Minibinder design against the ascorbate-specific PTS system EIIA component

The binder covers a surface of helices and loops on the ascorbate-specific PTS system EIIA component from Lactobacillales, where hydrophobic side chains lie among polar and charged ones. It is 69 residues long and meets the target with two helices.

Target sequence: MLSSYLKSKTQFVEGVGSWEESIELASQPLIEKDYITSSYIDEMIENVKVNGSYIVIVPEIAMPHASTDKGVLRTGMSFLKLNESVTFPGEQEVKLFFVLAANDSTTHLELLSDLSSILIEEDFRDKLKSVNSEEELISLLELVE

Starting binder: MTKKEKIEYKLQFLEGLRKLYLISIKYYEKMIKEETDEKEIEDYKKKKELYEKAYEKTSKKIEKKKKQQ

A model of the two together, with the target as the first chain:
């Protein structure tokens, strides 16, 4: 379940200086706990530079990930909320980040599908924008999983 | 939101998700082109196929949703 992936891997921060910094910061729980390497973070940033903000498929929420499983040591997910939005390429404002790391393509697709299925719901997104702690986030996710 | 607005929103979301799958397909197309090891090429082809199936499934959802307009 999504909530179990996110325990102890959440951050609530006032803001960052750039969209690149937002991906680096959002990835910190995963790199600190040896879920990913720095090369995975670099690949996610490069993908946005090359493809634009394709990871922003609903307003204000990004799902950073890379296509490769290289640099993924363990399957994991992290969450970052910024109180102050950051501007992504194409003038996309982002406040919420779900970093996805999967050590195989089947798991990668499952994480994308599971997360997408809850983010499509407007009521859920509205509630998500109002959480201010890991406990609130986990409680919200447990209601819909 | 009106029924029409809900349908349009779901279509935009499904199109975005399909683009995520397309980016992965293009990544594996590049890896296949650049790779010389036959075992790695076969592995990349299998991974590409997984994303192609996801792309096709999402495309069907888009077509079904468009008929509701």
């Amino acid at each position: 379940m999504l909530s179990s992936y996110l325990k102890s891997k959440t951050q609530f921060v006032e803001g960052v200086g750039s969209w690149e910094e937002s991906i680096e910061l959002a990835s910190q729980p995963l790199i600190e706990k040896d879920y990913i390497t720095s090369s995975y973070i670099d690949e996610m940033i490069e993908n946005v530079k090359v493809n634009g903000s394709y990871i922003v498929i609903v307003p204000e929420i990004a799902m950073p990930h890379a296509s490769t499983d290289k640099g993924v040591l363990r399957t994991g997910m992290s969450f970052l909320k910024l109180n102050e939005s950051v501007t992504f390429p194409g003038e996309q404002e982002v406040k919420l980040f779900f970093v996805l790391a999967a050590n195989d393509s089947t798991t990668h697709l499952e994480l994308l599908s599971d997360l997408s299925s809850i983010l499509i719901e407007e009521d859920f997104r509205d509630k998500l924008k109002s959480v201010n702690s890991e406990e609130e986030l986990i409680s919200l996710l447990e209601l819909v999983e | 939101m009106t029924k029409k607005e809900k349908i349009e929103y779901k279509l935009q979301f499904l199109e975005g998700l399909r683009k995520l799958y397309l980016i992965s397909i293009k990544y594996y197309e590049k890896m296949i082109k650049e790779e010389t090891d036959e075992k790695e090429i076969e592995d990349y082809k299998k991974k590409k196929e997984l994303y192609e199936k996801a792309y096709e499934k999402t495309s069907k959802k888009i077509e079904k949703k468009k008929k509701q307009q």

All structures and outcomes here are computed, not measured. Each round makes one or more changes to the parent sequence, meaning the best design up to that point.

1. Y28L replaces a helix 1 tyrosine that hydrogen-bonds to the backbone of target Ser67. Predicted affinity is lower than that of the parent sequence, which stays. Leu28 only grazes target Ser67 and Thr68, and binder Tyr27 loses its hydrogen bond to Thr68. The cost may come from losing the ring, the hydroxyl or both.

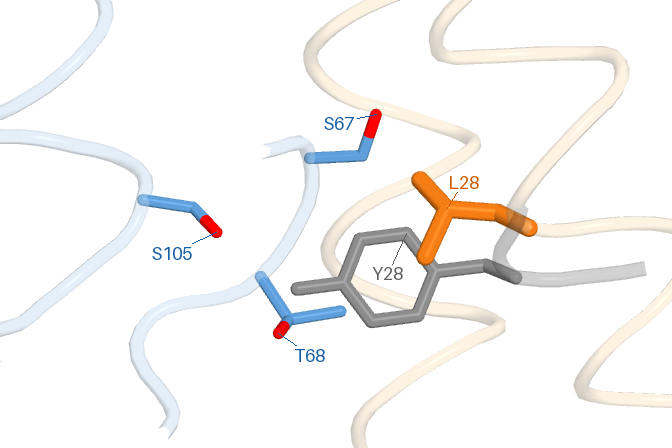
Y28L near target Ser67, Thr68 and Ser105, with the old side chain gray, the new one orange and target residues blue. Each close-up shows one of several predicted models, with close polar atoms joined by dashes; only those that persist from model to model count as bonds in the text.

2. K19E reverses the charge of a helix 1 lysine resting on target Tyr54. The modelled interaction is neither stronger nor weaker, and the change is dropped. Glu19 has no stable partner, while binder Lys10 gains a salt bridge to target Glu121. The lost contact may be minor, or offset by this gain.

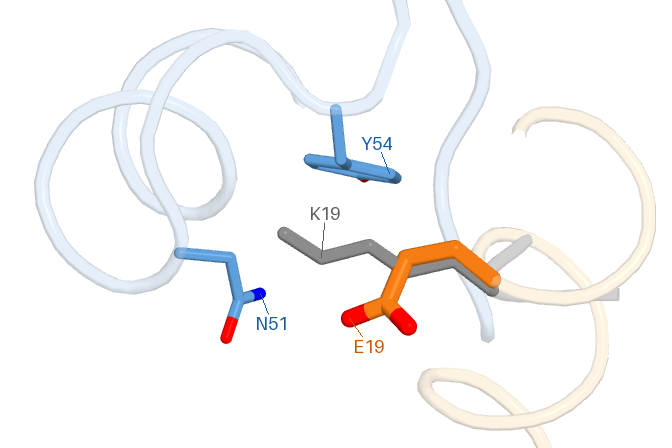
K19E near target Asn51 and Tyr54.

3. F13L alters a helix 1 residue lying against target Ile57, Val58, Ser116 and Ile120. Predicted binding appears enhanced, and the variant becomes the parent sequence. Leu13 trades Ile57 for target Leu119, and binder Lys6 gains a salt bridge to target Glu122. A smaller, branched side chain probably fits this largely aliphatic patch better than a flat ring.

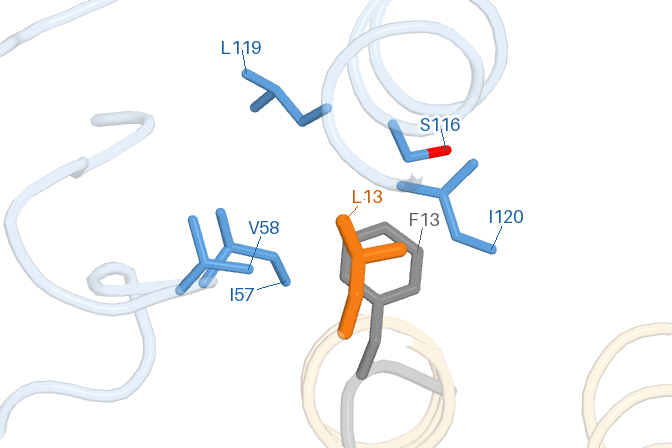
F13L among target Ile57, Val58, Ser116, Leu119 and Ile120.

4. K19M, L20F and L50H come together. In helix 1, Lys19 touches target Tyr54 and Leu20 touches target Tyr54, Ile57 and His65; in helix 2, Leu50 skims target Ser105, Thr106 and Leu109. The prediction is far worse, so none is kept. Met19 adds target Asn51, Phe20 leaves Ile57 and reaches target Ala66, His108 and Leu112, and His50 hydrogen-bonds to Ser105. The new rings may crowd the interface, but no single change can be blamed.

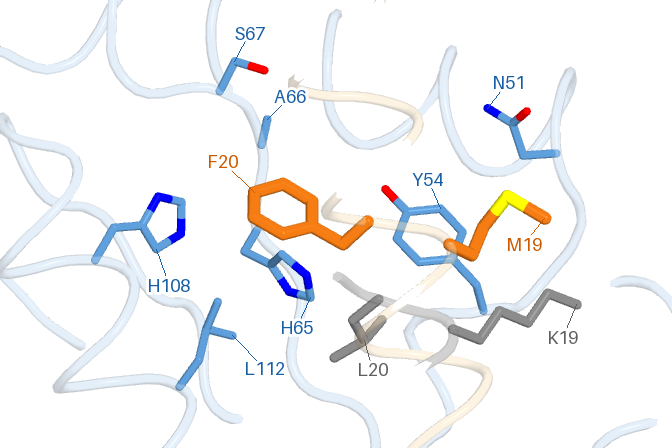
L20F and K19M with target Asn51, Tyr54, His65, Ala66, Ser67, His108 and Leu112.

5. G16S and K47R alter a helix 1 glycine just within reach of target Ile57 and a helix 2 lysine against target Ser105. Computed affinity is severely compromised, and the pair is discarded. Ser16 contacts Ile57 and hydrogen-bonds to its backbone, Arg47 forms a salt bridge with target Asp69, and binder Lys6 loses target Glu122. There may be too little room for a side chain at position 16, though this round does not separate the changes.

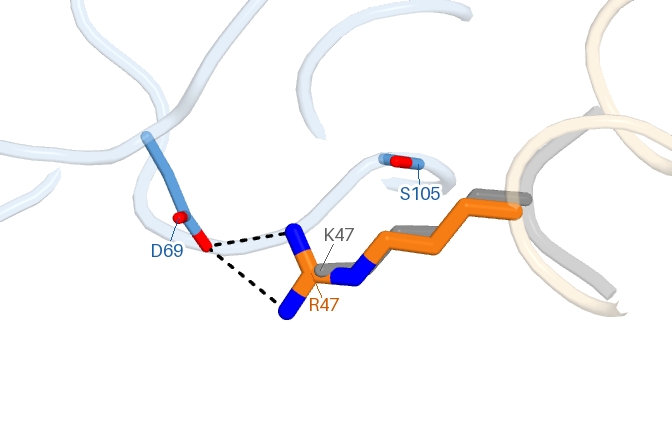
K47R beside target Asp69 and Ser105.

6. M1R replaces the binder's first residue, which sits in a loop against target Glu122. Neither variant nor parent sequence is the better predicted binder, so Met1 stays. Arg1 keeps that contact and forms a salt bridge with target Asp126, but binder Lys6 loses its bridge to Glu122. The effects may cancel.

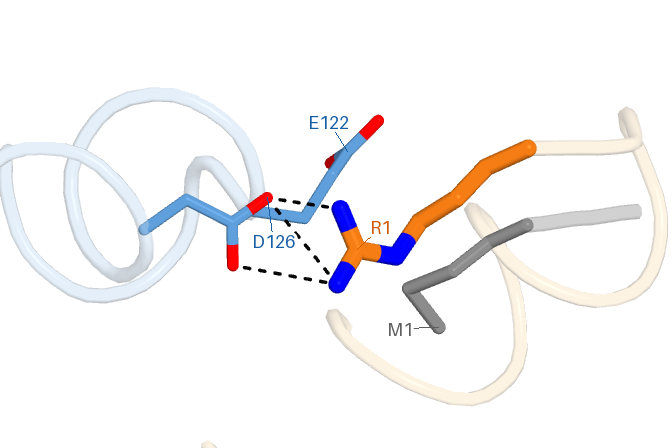
M1R beside target Glu122 and Asp126.

7. L14V and K47Y change a helix 1 contact with target Ile120 and a helix 2 contact with target Ser105. Predicted affinity is far lower, and both are rejected. The variant cannot be placed reliably on the target, so contacts offer no explanation. Valine's weaker helix preference or the loss of positive charge could contribute.

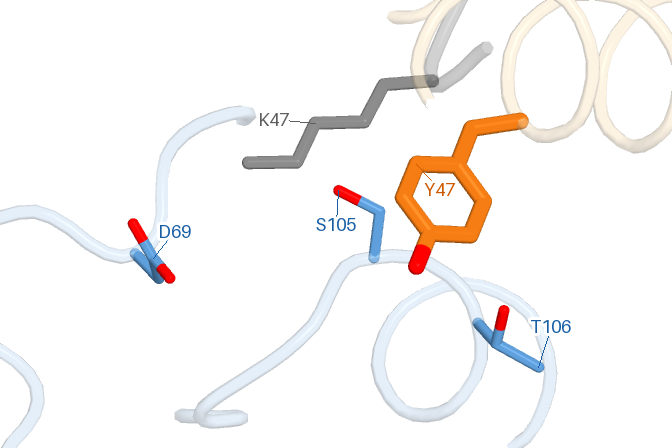
K47Y with target Asp69, Ser105 and Thr106.

8. M1R, K10A and Y51K are combined. Met1 touches target Glu122, while Lys10 in helix 1 holds target Ile120 and pairs with Glu121 and Glu122. Tyr51 in helix 2 lies across target Ser105, His108 and Leu109, hydrogen-bonding to the histidine. The modelled interaction becomes much weaker, and the parent sequence stands. No dependable bound arrangement emerges. Since M1R alone makes little difference, removing Lys10, Tyr51 or both is the likely cause.

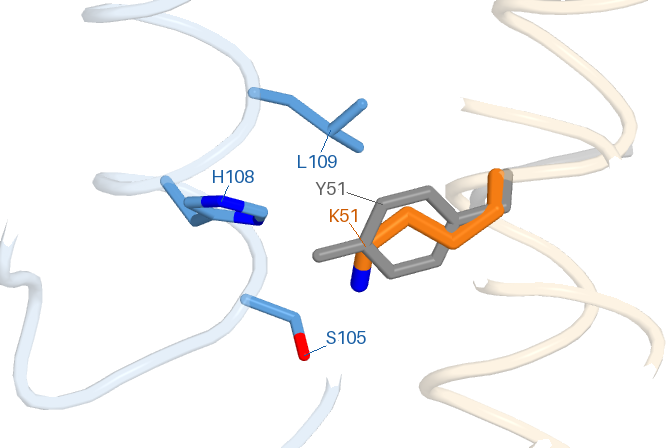
Y51K, laid onto the parent sequence's pose, with target Ser105, His108 and Leu109.

9. Y9K, L13V and Y27R all fall in helix 1. Tyr9 contacts target Val58, Leu119, Ile120, Glu122 and Arg125, Leu13 occupies the aliphatic patch, and Tyr27 rests on target Ser67 and Thr68. Predicted binding appears unaffected, and the set is not adopted. Lys9 merely brushes Glu122, Val13 keeps Val58 and Ile120, and Arg27 retains the tyrosine's partners. Gains elsewhere, including binder Leu17 against target Leu112, may compensate for the lost packing.

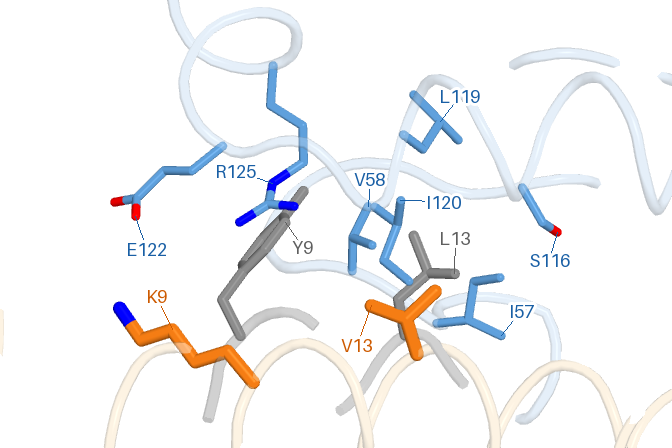
L13V and Y9K with target Ile57, Val58, Ser116, Leu119, Ile120, Glu122 and Arg125.

10. Y9S and K47R replace that same Tyr9, which also hydrogen-bonds to the backbone of target Leu119, and the lysine on target Ser105. The prediction is better, and both carry forward. Ser9 hydrogen-bonds to target Glu122 and Arg125, while Arg47 keeps Ser105 and pairs with target Asp69. Both plausibly suit their charged surroundings, though neither earns the credit alone. The presence of Arg47 here points to G16S as the likelier problem in round 5.

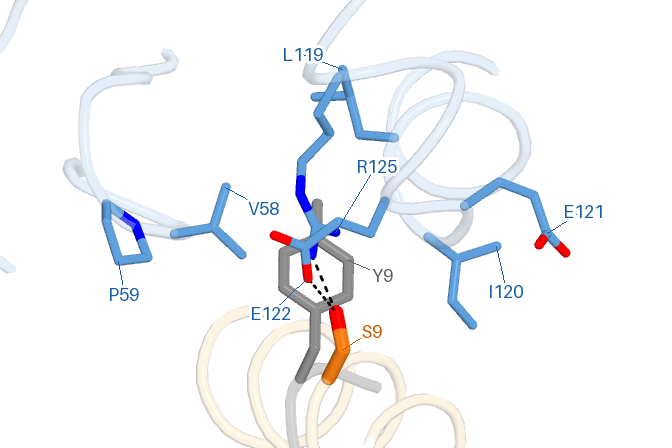
Y9S with target Val58, Pro59, Leu119, Ile120, Glu121, Glu122 and Arg125.

11. L50Y enlarges a helix 2 leucine that now rests on target Ser105. Expected affinity is heavily compromised, so Leu50 remains. Tyr50 contacts target Thr106 instead. That shift hardly explains so large a loss, but a rigid ring may fit poorly here, which would also be consistent with His50 in round 4.

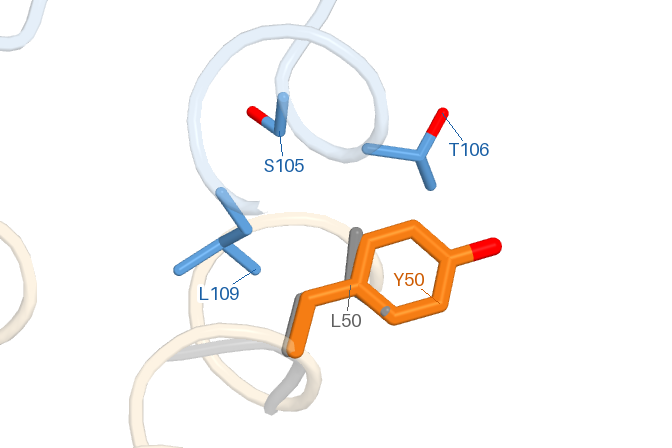
L50Y near target Ser105, Thr106 and Leu109.

12. M1H, S9N and R47L affect Met1 on target Glu122, Ser9 bonded to target Glu122 and Arg125, and Arg47 on target Asp69 and Ser105. The parent sequence is by far the better predicted binder and is retained. His1 hydrogen-bonds to target Glu122 and Asp126, Asn9 keeps Glu122 but loses Arg125, and Leu47 only skims Ser105. Losing the links to Asp69 and Arg125 may outweigh the new bonds.

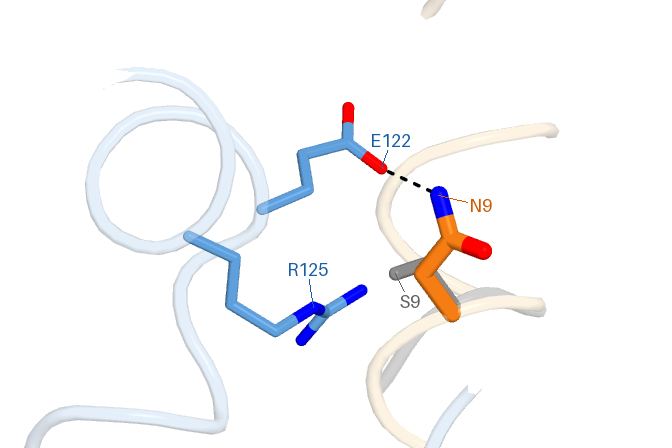
S9N beside target Glu122 and Arg125.

13. G16L puts a large side chain where glycine scarcely meets target Ile57. Computed affinity is far lower, and glycine stays. Leu16 presses on Ile57, but binder Ser9 loses its hydrogen bonds and Met1 leaves target Glu122. As with Ser16, added bulk probably shifts helix 1, buying a local contact at the expense of distant ones.

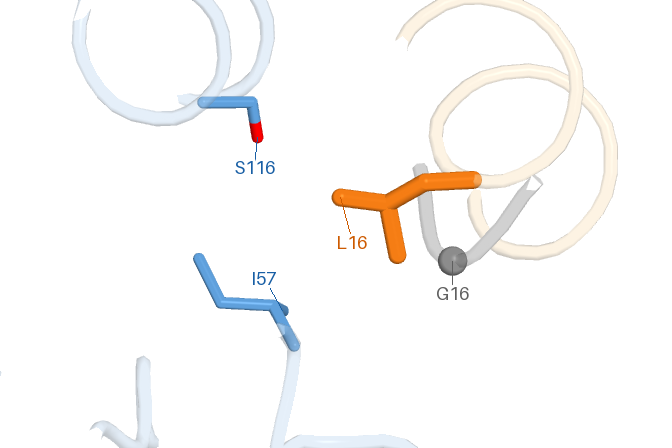
G16L near target Ile57 and Ser116.

14. M1R, L20I and Y28F alter Met1 on target Glu122, Leu20 on target Tyr54, Ile57 and His65, and Tyr28, bonded to the backbone of target Ser67. The modelled interaction is stronger, and all three enter the parent sequence. Arg1 forms salt bridges with target Glu122, Asp123 and Asp126, Ile20 exchanges Ile57 for target Leu112, and Phe28 lightly touches target Ser67 and Ser105. Charge pairing and repacking may both help, but their shares are unknown. The hydroxyl at position 28 seems dispensable here, suggesting that Leu28 suffers from lacking the ring.

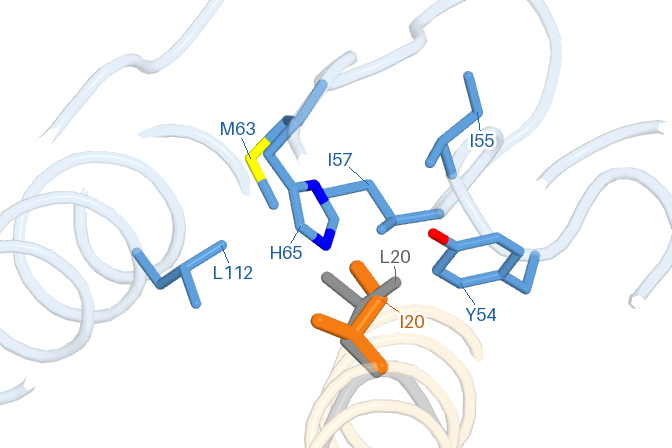
L20I among target Tyr54, Ile55, Ile57, Met63, His65 and Leu112.

15. R1M, Q12E and I23V replace the arginine at that acidic cluster and two helix 1 residues, Gln12 on target Pro59 and Ile23 on target Asn51 and Tyr54. Binding appears unaffected in the prediction, and the parent sequence continues. Met1 touches Glu122 without salt bridges, while Glu12 and Val23 keep their predecessors' partners. The Arg1 bridges may therefore add little, as round 6 also suggests.

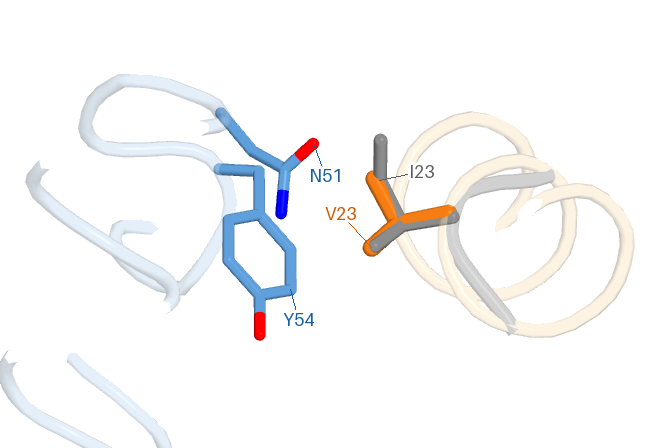
I23V beside target Asn51 and Tyr54.

16. K10E, Q12M and L13Y alter Lys10 on target Ile120 and Glu121, Gln12 on target Pro59, and Leu13 in the aliphatic patch. The prediction is worse, and the changes are dropped. Glu10 keeps Ile120 but loses the salt bridge, Met12 adds target Val58, and Tyr13 adds a hydrogen bond to target Ser116. Repulsion from Glu121 and the return of a ring at position 13 are both plausible causes.

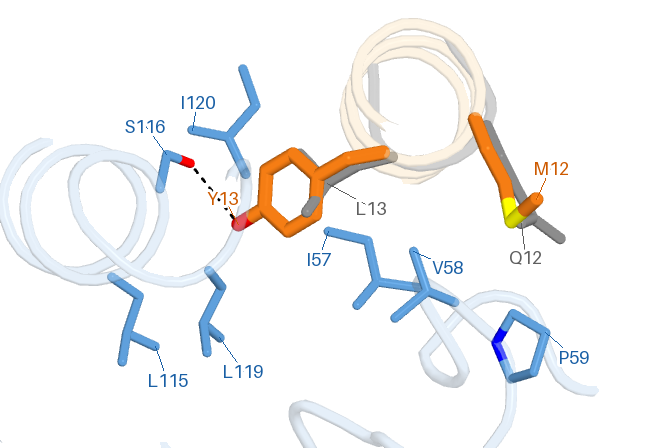
L13Y and Q12M with target Ile57, Val58, Pro59, Leu115, Ser116, Leu119 and Ile120.

17. I23V alone shortens the side chain on target Asn51 and Tyr54. Predicted affinity is conserved, and Ile23 is retained. Val23 reaches the same residues, so the extra carbon seems to matter little.

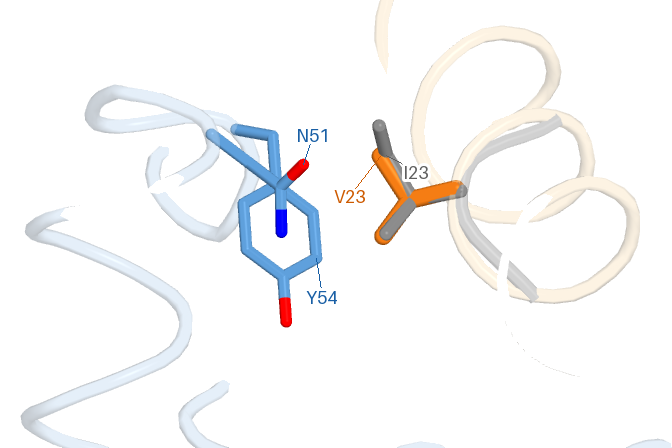
I23V with target Asn51 and Tyr54.

The best design overall comes from round 14 and carries M1R, Y9S, F13L, L20I, Y28F and K47R. It is predicted to bind far better than the starting binder, and its interface is modelled with confidence.

Final binder: RTKKEKIESKLQLLEGLRKIYLISIKYFEKMIKEETDEKEIEDYKKRKELYEKAYEKTSKKIEKKKKQQ

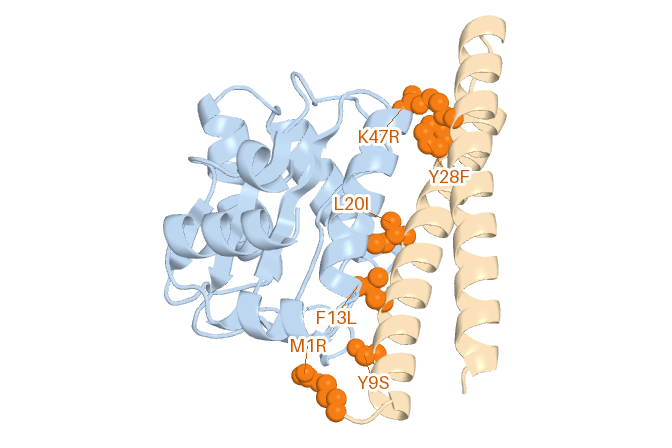
The whole final complex, with the target pale blue, the binder pale orange and side chains that differ from the start as orange spheres.

The predictions favor aliphatic packing along binder helix 1. The clearest case is Leu13 in the patch around target Val58, Leu119 and Ile120, with Gly16 leaving room for target Ile57. Ile20 against target Tyr54, His65 and Leu112 is supported only in combination, and an aromatic residue seems preferable at binder position 28.

Around this core, they favor polar complements: Ser9 facing target Arg125, Lys10 facing target Glu121, Arg47 facing target Asp69, and Tyr51 on target His108. The evidence for these comes from combined changes. Binder positions 1, 19 and 23 look more tolerant. The predictions argue against a side chain at position 16, rings at 13 or 50 and, less certainly, removing the positive charge at 10 or 47.